# A nanobody against phosphoserine phosphatase

The target is a phosphoserine phosphatase from Xanthomonadales, or possibly one domain of it. The binder is a nanobody of 122 residues.

Target sequence: MNLALFDFDGTITTREMFRPFIEFAISPRRRVMGTALLAPMVLGYKLGWLSPSLMRRCAVQVGFRGVPEADAFALGEQFARKELPGVLRTQALERIQWHREQGDRIVVVSGALDVYLSHWCREHGLELLCSRLESYEGRLTGRYRGEQCVNAEKSRRVRDAYDLASYPVVYAYGDTKEDHDLLGIAQRRYFQWQEQM

Starting nanobody: QVQLVESGGGSVQPGESLRLSCQASGRTFSSLSMAWYRQAPGKQRELVARIFKDGVQVYGDSAWGRFTISRDNTRNTVYLQMTSLNVEDTAVYYCNGSRNPGAREDDADNYWGRGTQVTVSS

This is the structural model for those sequences.
């Protein structure tokens, strides 16, 4: 039994799905107000002054604060069923099935939100480490529960959840610099679907 | 070694169907993941469909819902049934056998046929 670690956005999918999900799930009223409130930050992000993590944190605050958790997960399930199939990489599906045939343990390790990615992973029988939204008394607070699952947090969560030394081979698949630490814990590393020496 | 020989290619009109066959030589057919790829002029080779040893099928975007891959381990043959063909399906279709599917960098685990031409024109 080997361990296979997959990033989701850009690796299993053809593109990043955070913004599409936000646009899918957020009410028109919140979207209009959120666009106006976040416009200066979007500009700062495009100019390279603000981090992707900060932008995601702000988008979650504006988009989901006070939303019933059950409603967010219901919208997440609809998004996973309607939108994700059209963006899956066939190559990723082939590789996941190859790992299944070998009896490998397969884990998705992603900065994507639990509210939609959990449904997809459950439907495909995949283990998941991802960014989670905080809730209090049945409503989302607009904050992440803990850290976003990106950069060093990816490798930290994998090490916390899995005893890497117990697996003969660790595979990792990623496509951006946010996956660098994830790739670094593997013996077999694939960046943008090309094996790294 | 495994040798793969494709057949069933030809010219058809849009909307018609065509069935490709790939005959494998050698005793390892049942241990391979079998696939069809295609390459149109000026384009990169792309996966059309793959069938795993256990019968699980994976389809490329252009093939989903229109093409069906199947295998017959007793005849060492893999098939691609193509329906509702259009001009964009014109390409050379290649049979592939692999022990390491989904990986681009391990050519030692791949076997390729010479290809069969499929042409869709009105």
């Amino acid at each position: 039994m080997n361990l296979a670690l997959f990033d989701f956005d850009g690796t299993i999918t053809t593109r990043e799905m955070f913004r599409p999900f936000i646009e899918f799930a957020i009410s028109p009223r919140r979207r209009v107000m959120g666009t106006a409130l976040l416009a200066p930050m979007v500009l700062g992000y495009k100019l390279g002054w603000l981090s992707p993590s900060l932008m995601r944190r702000c988008a979650v605050q504006v988009g989901f604060r006070g939303v019933p958790e059950a409603d967010a997960f219901a919208l997440g399930e609809q998004f996973a069923r309607k939108e994700l199939p059209g963006v899956l990489r066939t190559q990723a599906l082939e590789r996941i099935q190859w790992h299944r045939e070998q009896g490998d343990r397969i884990v998705v390790v992603s900065g994507a939100l639990d509210v939609y990615l959990s449904h997809w992973c459950r439907e495909h029988g995949l283990e998941l480490l991802c960014s989670r939204l905080e809730s209090y008394e049945g409503r989302l607070t607009g904050r992440y529960r803990g850290e976003q699952c990106v950069n060093a947090e990816k490798s930290r969560r994998v090490r916390d959840a899995y005893d890497l030394a117990s697996y003969p081979v660790v595979y990792a698949y990623g496509d951006t610099k946010e996956d660098h630490d994830l790739l670094g814990i593997a013996q077999r590393r694939y960046f943008q679907w090309q094996e790294q020496m | 070694q495994v040798q793969l020989v494709e057949s069933g290619g030809g010219s058809v009109q849009p909307g018609e169907s065509l069935r490709l066959s790939c005959q494998a030589s050698g005793r390892t057919f049942s241990s391979l993941s079998m696939a069809w790829y295609r390459q149109a002029p000026g384009k990169q080779r792309e996966l059309v469909a793959r069938i795993f040893k256990d019968g699980v099928q994976v389809y490329g975007d252009s093939a989903w819902g229109r093409f069906t891959i199947s295998r017959d381990n007793t005849r060492n043959t893999v098939y691609l049934q193509m329906t509702s063909l259009n001009v964009e399906d014109t390409a050379v279709y290649y049979c592939n056998g692999s022990r390491n599917p989904g990986a681009r960098e391990d050519d030692a685990d791949n076997y390729w046929g010479r290809g069969t031409q499929v042409t869709v024109s009105s």

The site is a helical stretch of the target from T90 to Q102, together with Y190 on a strand and W193 in a loop. Numbering runs sequentially along each chain, with no antibody scheme. All structures and binding outcomes here are computed, and none has been measured. Each variant is compared with the parent sequence, the best design up to that point.

## Both loops along the target helix

Problem: The binder's Y59 in CDR2 grazes the target's T90. In CDR3, R104 grazes Q91 and W193, while P101 rests on W98 and hydrogen-bonds through its backbone to R95. What do Y59R, P101Y and R104I do together?

Solution: They are predicted to diminish binding sharply, and the model cannot place the variant with confidence. Tyrosine may fit poorly where the compact proline sits, but the three replacements cannot be separated here.

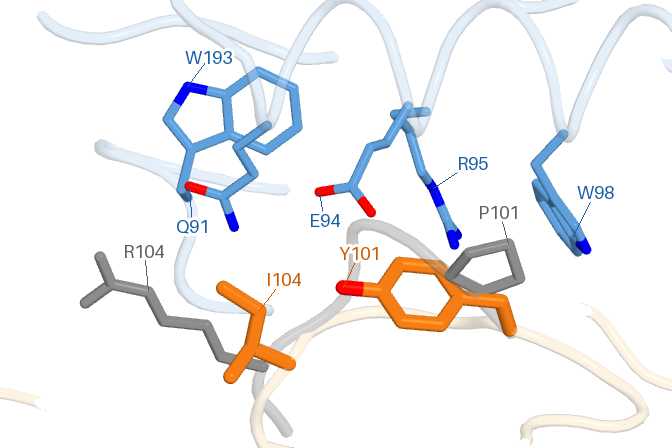
P101Y and R104I are overlaid on the parent's pose near target Q91, E94, R95, W98 and W193, with old side chains gray, new ones orange and target residues blue. In every panel, a dashed line is a polar contact in that particular model; the discussion ignores those that don't recur across predictions.

Problem: The backbone of R99 in CDR3 hydrogen-bonds to the target's W98. How does R99Y fare?

Solution: The modelled interaction gets much weaker, with no reliable pose. A backbone bond need not depend on the side chain, so the contacts do not explain this.

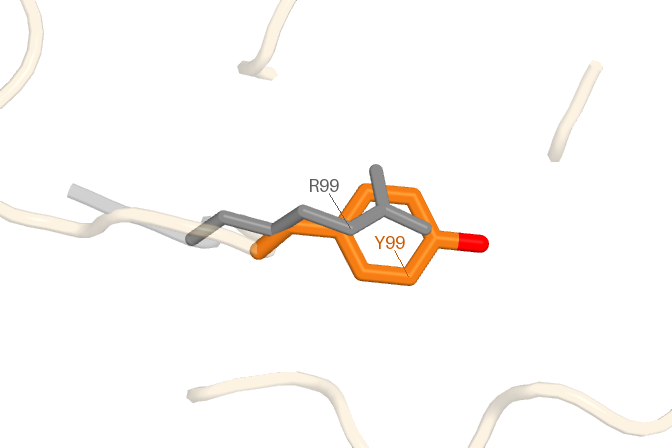
R99Y is overlaid on the parent's pose, with no target residue close enough to draw.

Problem: The binder's R50 forms a salt bridge with the target's E94, G102 makes a backbone hydrogen bond to Q91, and R104 lies at the fringe. What follows from R50K, G102R and R104Q?

Solution: This variant is expected to be a far weaker binder, and its placement is uncertain. Lysine has less reach than arginine, and replacing glycine restricts the backbone, though neither effect is isolated.

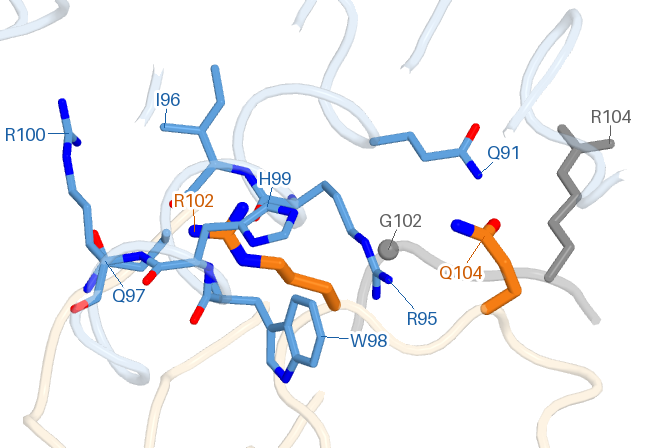
G102R and R104Q are overlaid on the parent's pose near target Q91 and R95 through R100.

Problem: V56 in CDR2 lies against the target's Q97. What is the effect of V56L?

Solution: Predicted binding falls steeply, and no trustworthy complex emerges. Leucine is also hydrophobic, so its greater length or different branching is the likely difficulty.

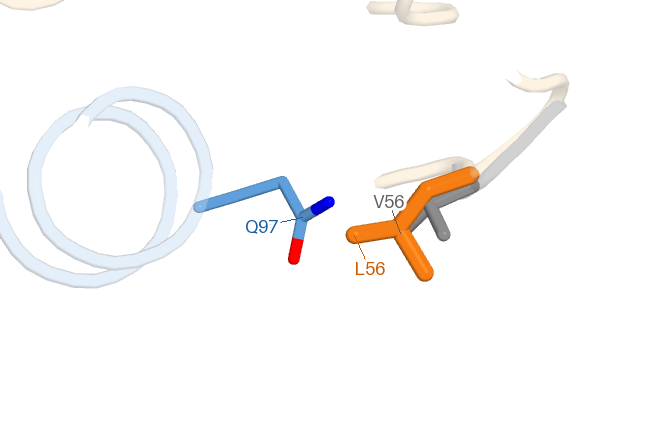
V56L is overlaid on the parent's pose beside target Q97.

Problem: The binder's K53 leans on the target's E101 and hydrogen-bonds to it through the backbone. What does K53S do?

Solution: It is predicted to diminish binding greatly, leaving no dependable pose. Serine gives up both length and positive charge, which probably matter beside a glutamate.

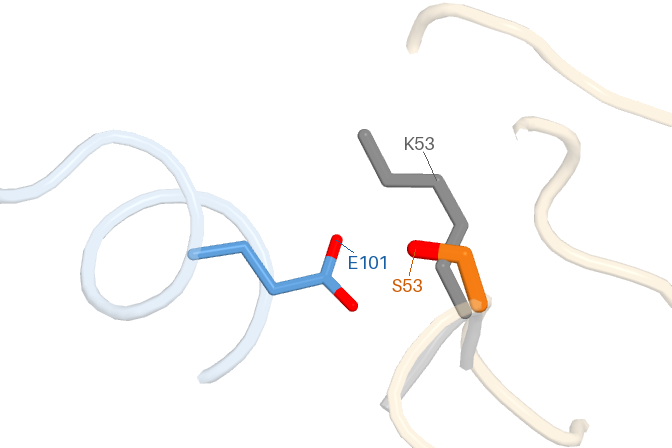
K53S is overlaid on the parent's pose beside target E101.

Problem: The binder's P101 contacts the target's R95 and W98. How does P101S perform?

Solution: The modelled interaction gets far weaker, and the model settles on no convincing arrangement. Proline's ring may both cover the tryptophan and hold CDR3 in shape, which serine would do poorly.

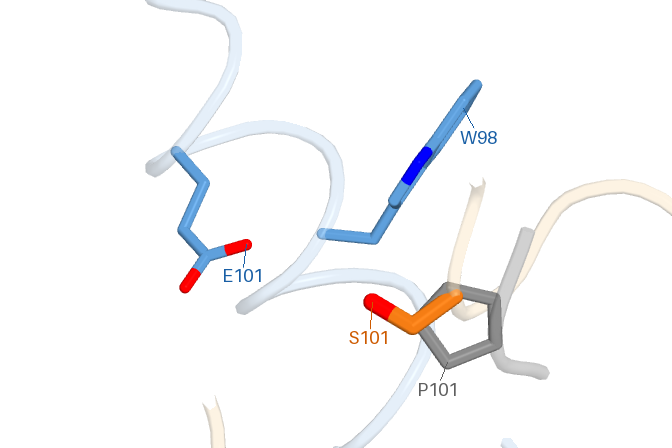
P101S is overlaid on the parent's pose near target W98 and E101.

## The margins of the interface

Problem: The binder's Y59 only brushes the target's T90. What does Y59R do alone?

Solution: Predicted binding is about the same, so the parent sequence stays. Arginine also just brushes T90, and the binder's V58 gains a contact with L93. Position 59 seems peripheral, which points to P101Y, R104I or the combination as the cause of the first variant's loss.

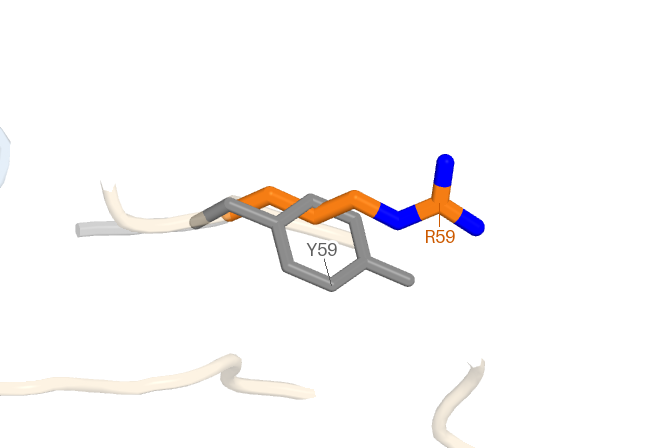
Y59R is shown with no target residue close enough to draw.

Problem: D54 in CDR2 hydrogen-bonds to the target's Q97 but sits near the similarly charged E101. What comes of D54N?

Solution: The modelled interaction hardly changes, and the replacement is not kept. Asparagine makes only slight contact with Q97 and E101. Relief from repulsion may be offset by the lost hydrogen bond.

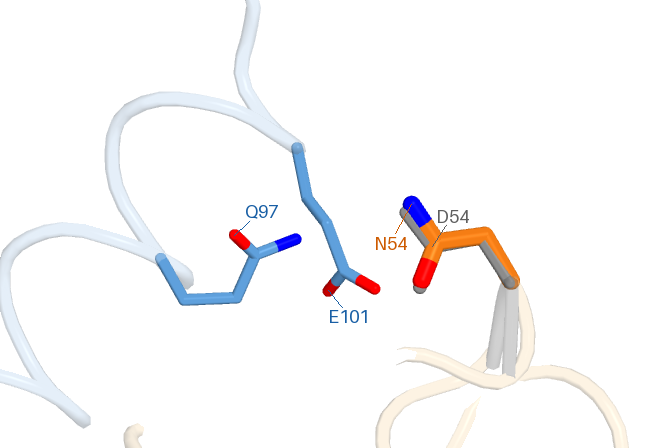
D54N is shown with target Q97 and E101.

Problem: N100 in CDR3 hydrogen-bonds to the target's R95. How does N100F fare?

Solution: A much weaker binder is expected, with no credible pose. Phenylalanine adds bulk and cannot make that side-chain bond, and either could account for the loss.

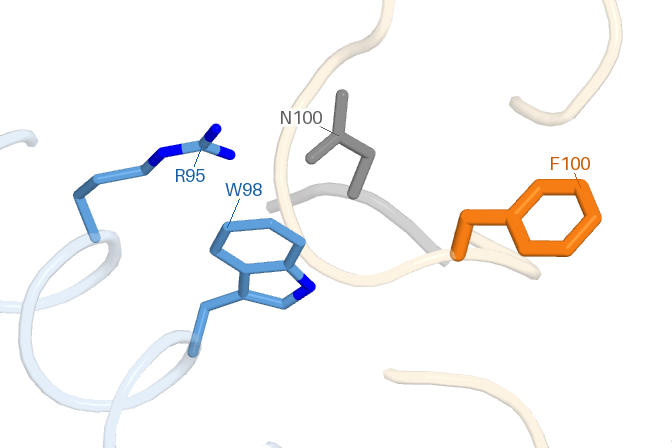
N100F is overlaid on the parent's pose near target R95 and W98.

Problem: A103 in CDR3 scarcely reaches the target's R95 and Y190. What does A103V do?

Solution: It is predicted to boost binding and joins the parent sequence. Valine now packs against both residues. Its extra methyl groups probably fill space beside the tyrosine ring and the arginine's hydrocarbon stem.

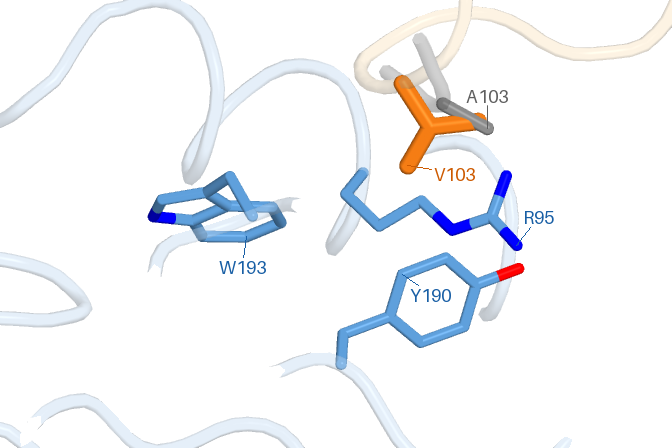
A103V is shown with target R95, Y190 and W193.

## Around the target's W98 and E101

Problem: F52 in CDR2 sits among the target's E94, Q97, W98 and E101. What is the effect of F52W?

Solution: The modelled interaction gets much weaker, and the binder has no reliable placement. Phenylalanine is already closely surrounded, so the larger indole probably lacks room.

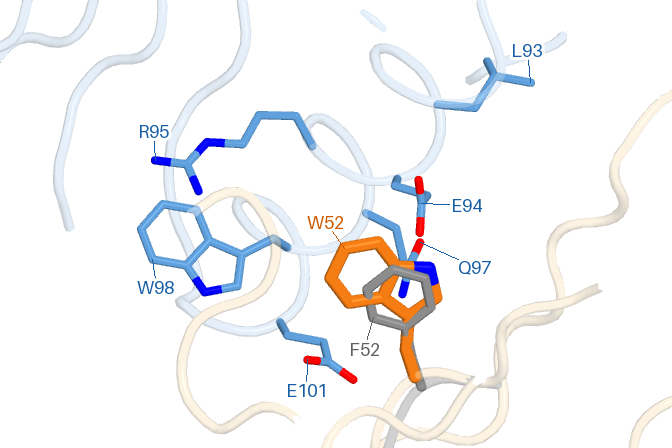
F52W is overlaid on the parent's pose near target L93, E94, R95, Q97, W98 and E101.

Problem: The binder's D54 still bonds to the target's Q97 and lies near E101. What does D54N do now that the parent sequence carries A103V?

Solution: Again predicted binding is essentially unchanged, and D54 stays. This time asparagine rests against E101 and bonds to it through its backbone, while the binder's R104 gains a backbone-to-backbone hydrogen bond with W193. New contacts evidently do not guarantee a gain.

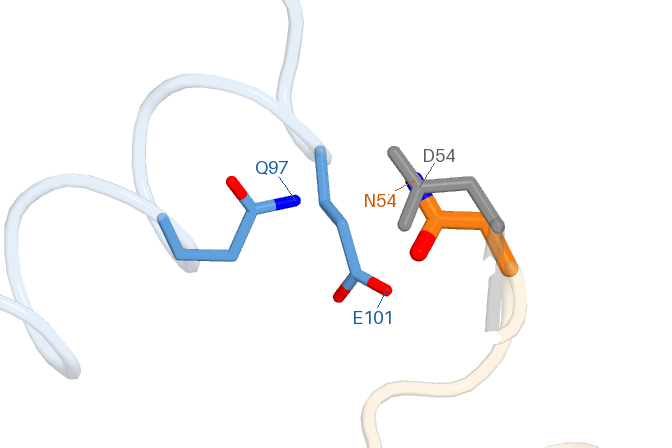
D54N is shown in the A103V background with target Q97 and E101.

Problem: The binder's P101 lies on the target's W98, its backbone bonded to R95. How does P101I fare?

Solution: This replacement is predicted to diminish binding severely, and no clear pose results. With both serine and isoleucine faring badly, proline's shape and rigidity seem to matter more than hydrophobicity alone.

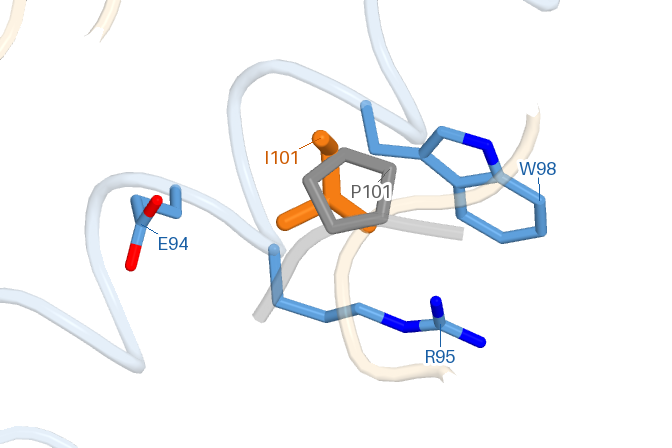
P101I is overlaid on the parent's pose near target E94, R95 and W98.

Problem: The binder's D54 pairs a hydrogen bond to the target's Q97 with a like charge near E101. What follows from D54S?

Solution: The modelled interaction gets stronger, and D54S is carried forward. Serine hydrogen-bonds to E101 through both backbone and side chain, although the binder's K53 loses its own backbone bond there. Since asparagine also removes the charge without a gain, the small, well-placed hydroxyl probably makes the difference.

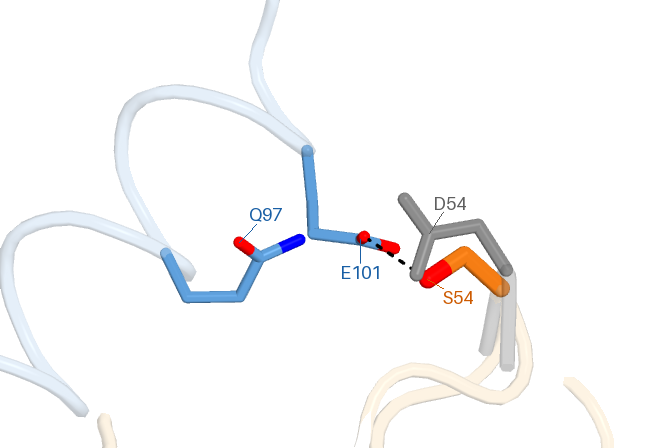
D54S is shown with target Q97 and E101.

Problem: The binder's K53 now makes only glancing contact with the target's E101. What does K53L do?

Solution: The variant is expected to be a far weaker binder, and its pose is doubtful. So slight a contact does not explain the loss. Both serine and leucine remove the positive charge, which suggests that attraction to E101 counts even at a distance.

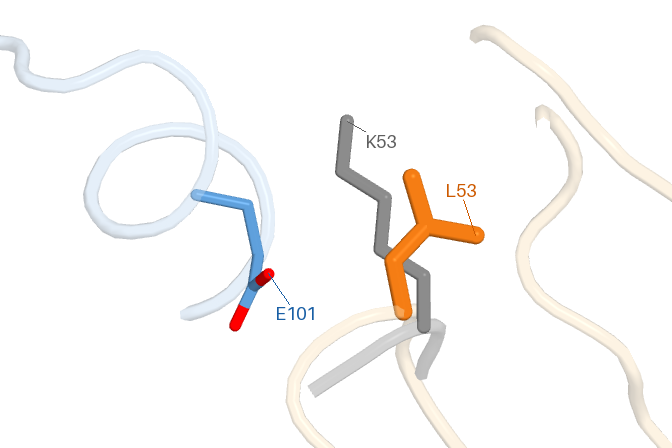
K53L is shown with target E101.

Problem: The binder's N100 holds a hydrogen bond to the target's R95. What comes of N100Q?

Solution: Predicted binding is weaker, so N100 remains. Glutamine lies against W98 and no longer bonds to R95. Taken with N100F, this suggests that the position needs a polar group at asparagine's reach.

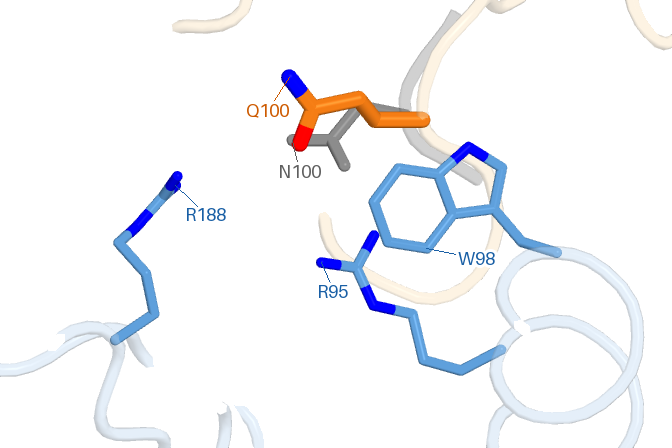
N100Q is shown with target R95, W98 and R188.

## CDR2 and CDR3 together

Problem: The binder's R50 pairs with the target's E94, F52 nestles against the helix, and G102's backbone bonds to Q91. What do R50H, F52W and G102H do together?

Solution: The modelled interaction gets far weaker, with no trustworthy pose. F52W causes a large loss alone and may be sufficient here. Histidine is a poor substitute in a salt bridge, but neither histidine is tested separately.

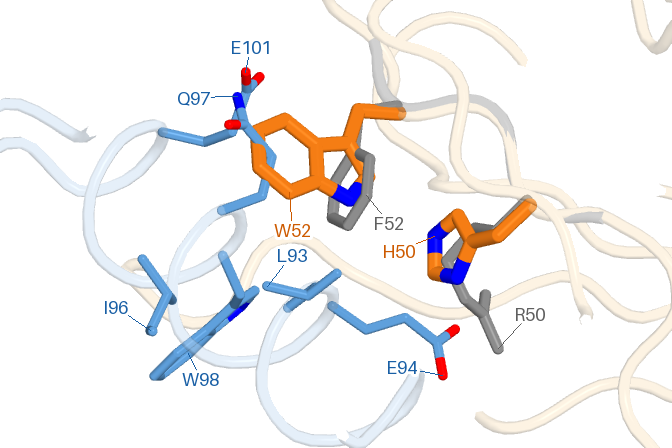
F52W and R50H are overlaid on the parent's pose near target L93, E94, I96, Q97, W98 and E101.

Problem: The binder's K53 skims the target's E101, V58 touches E94, and R99's backbone bonds to W98. What do K53R, V58I and R99L do together?

Solution: They are predicted to boost binding, and all three are kept. R53 forms a salt bridge with E101 and a hydrogen bond to its backbone. I58 reaches L93 as well as E94, and L99 retains the backbone bond to W98. Better charge pairing and added packing are plausible reasons, but no single replacement can take the credit.

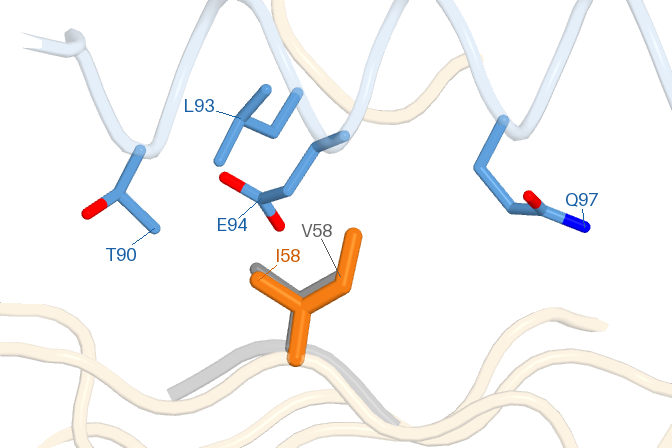
V58I is shown with target T90, L93, E94 and Q97.

## The whole interface

The best design carries K53R, D54S, V58I, R99L and A103V. It is expected to be a far stronger binder than the starting nanobody, and its interface is modelled with confidence.

Final nanobody: QVQLVESGGGSVQPGESLRLSCQASGRTFSSLSMAWYRQAPGKQRELVARIFRSGVQIYGDSAWGRFTISRDNTRNTVYLQMTSLNVEDTAVYYCNGSLNPGVREDDADNYWGRGTQVTVSS

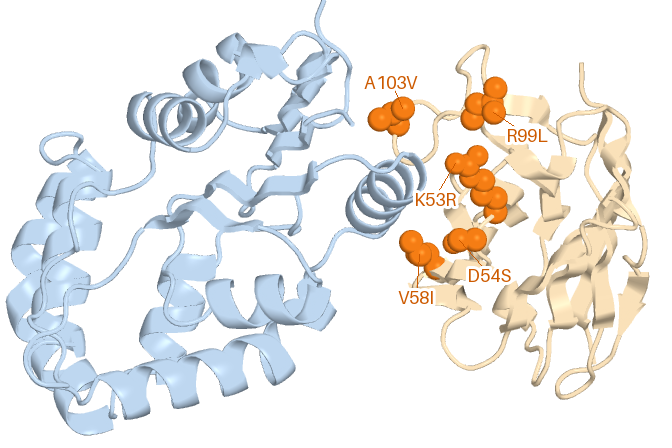
The final complex is shown with the target pale blue, the binder pale orange and the side chains that differ from the start as orange spheres.

Along CDR2, the predictions favor partners for the target's two glutamates. The binder's R50 pairs with E94, which framework L47 also touches, while a positive side chain at 53 and a serine at 54 face E101. Hydrophobic residues of closely matched size cover the helix: F52 in the middle, V56 on Q97, and I58 on L93 and E94.

In CDR3, they favor N100 for its bond to the target's R95, P101 against W98, and valine at 103 against R95, Y190 and W193. Positions 99 and 102 bond through their backbones to W98 and Q91. Leucine is accommodated at 99, and glycine is the cautious choice at 102, although neither 102 nor 50 is ever changed alone.

The predictions argue against enlarging F52 or V56, removing the charge at 53, keeping aspartate at 54, putting tyrosine at 99, or replacing N100 or P101.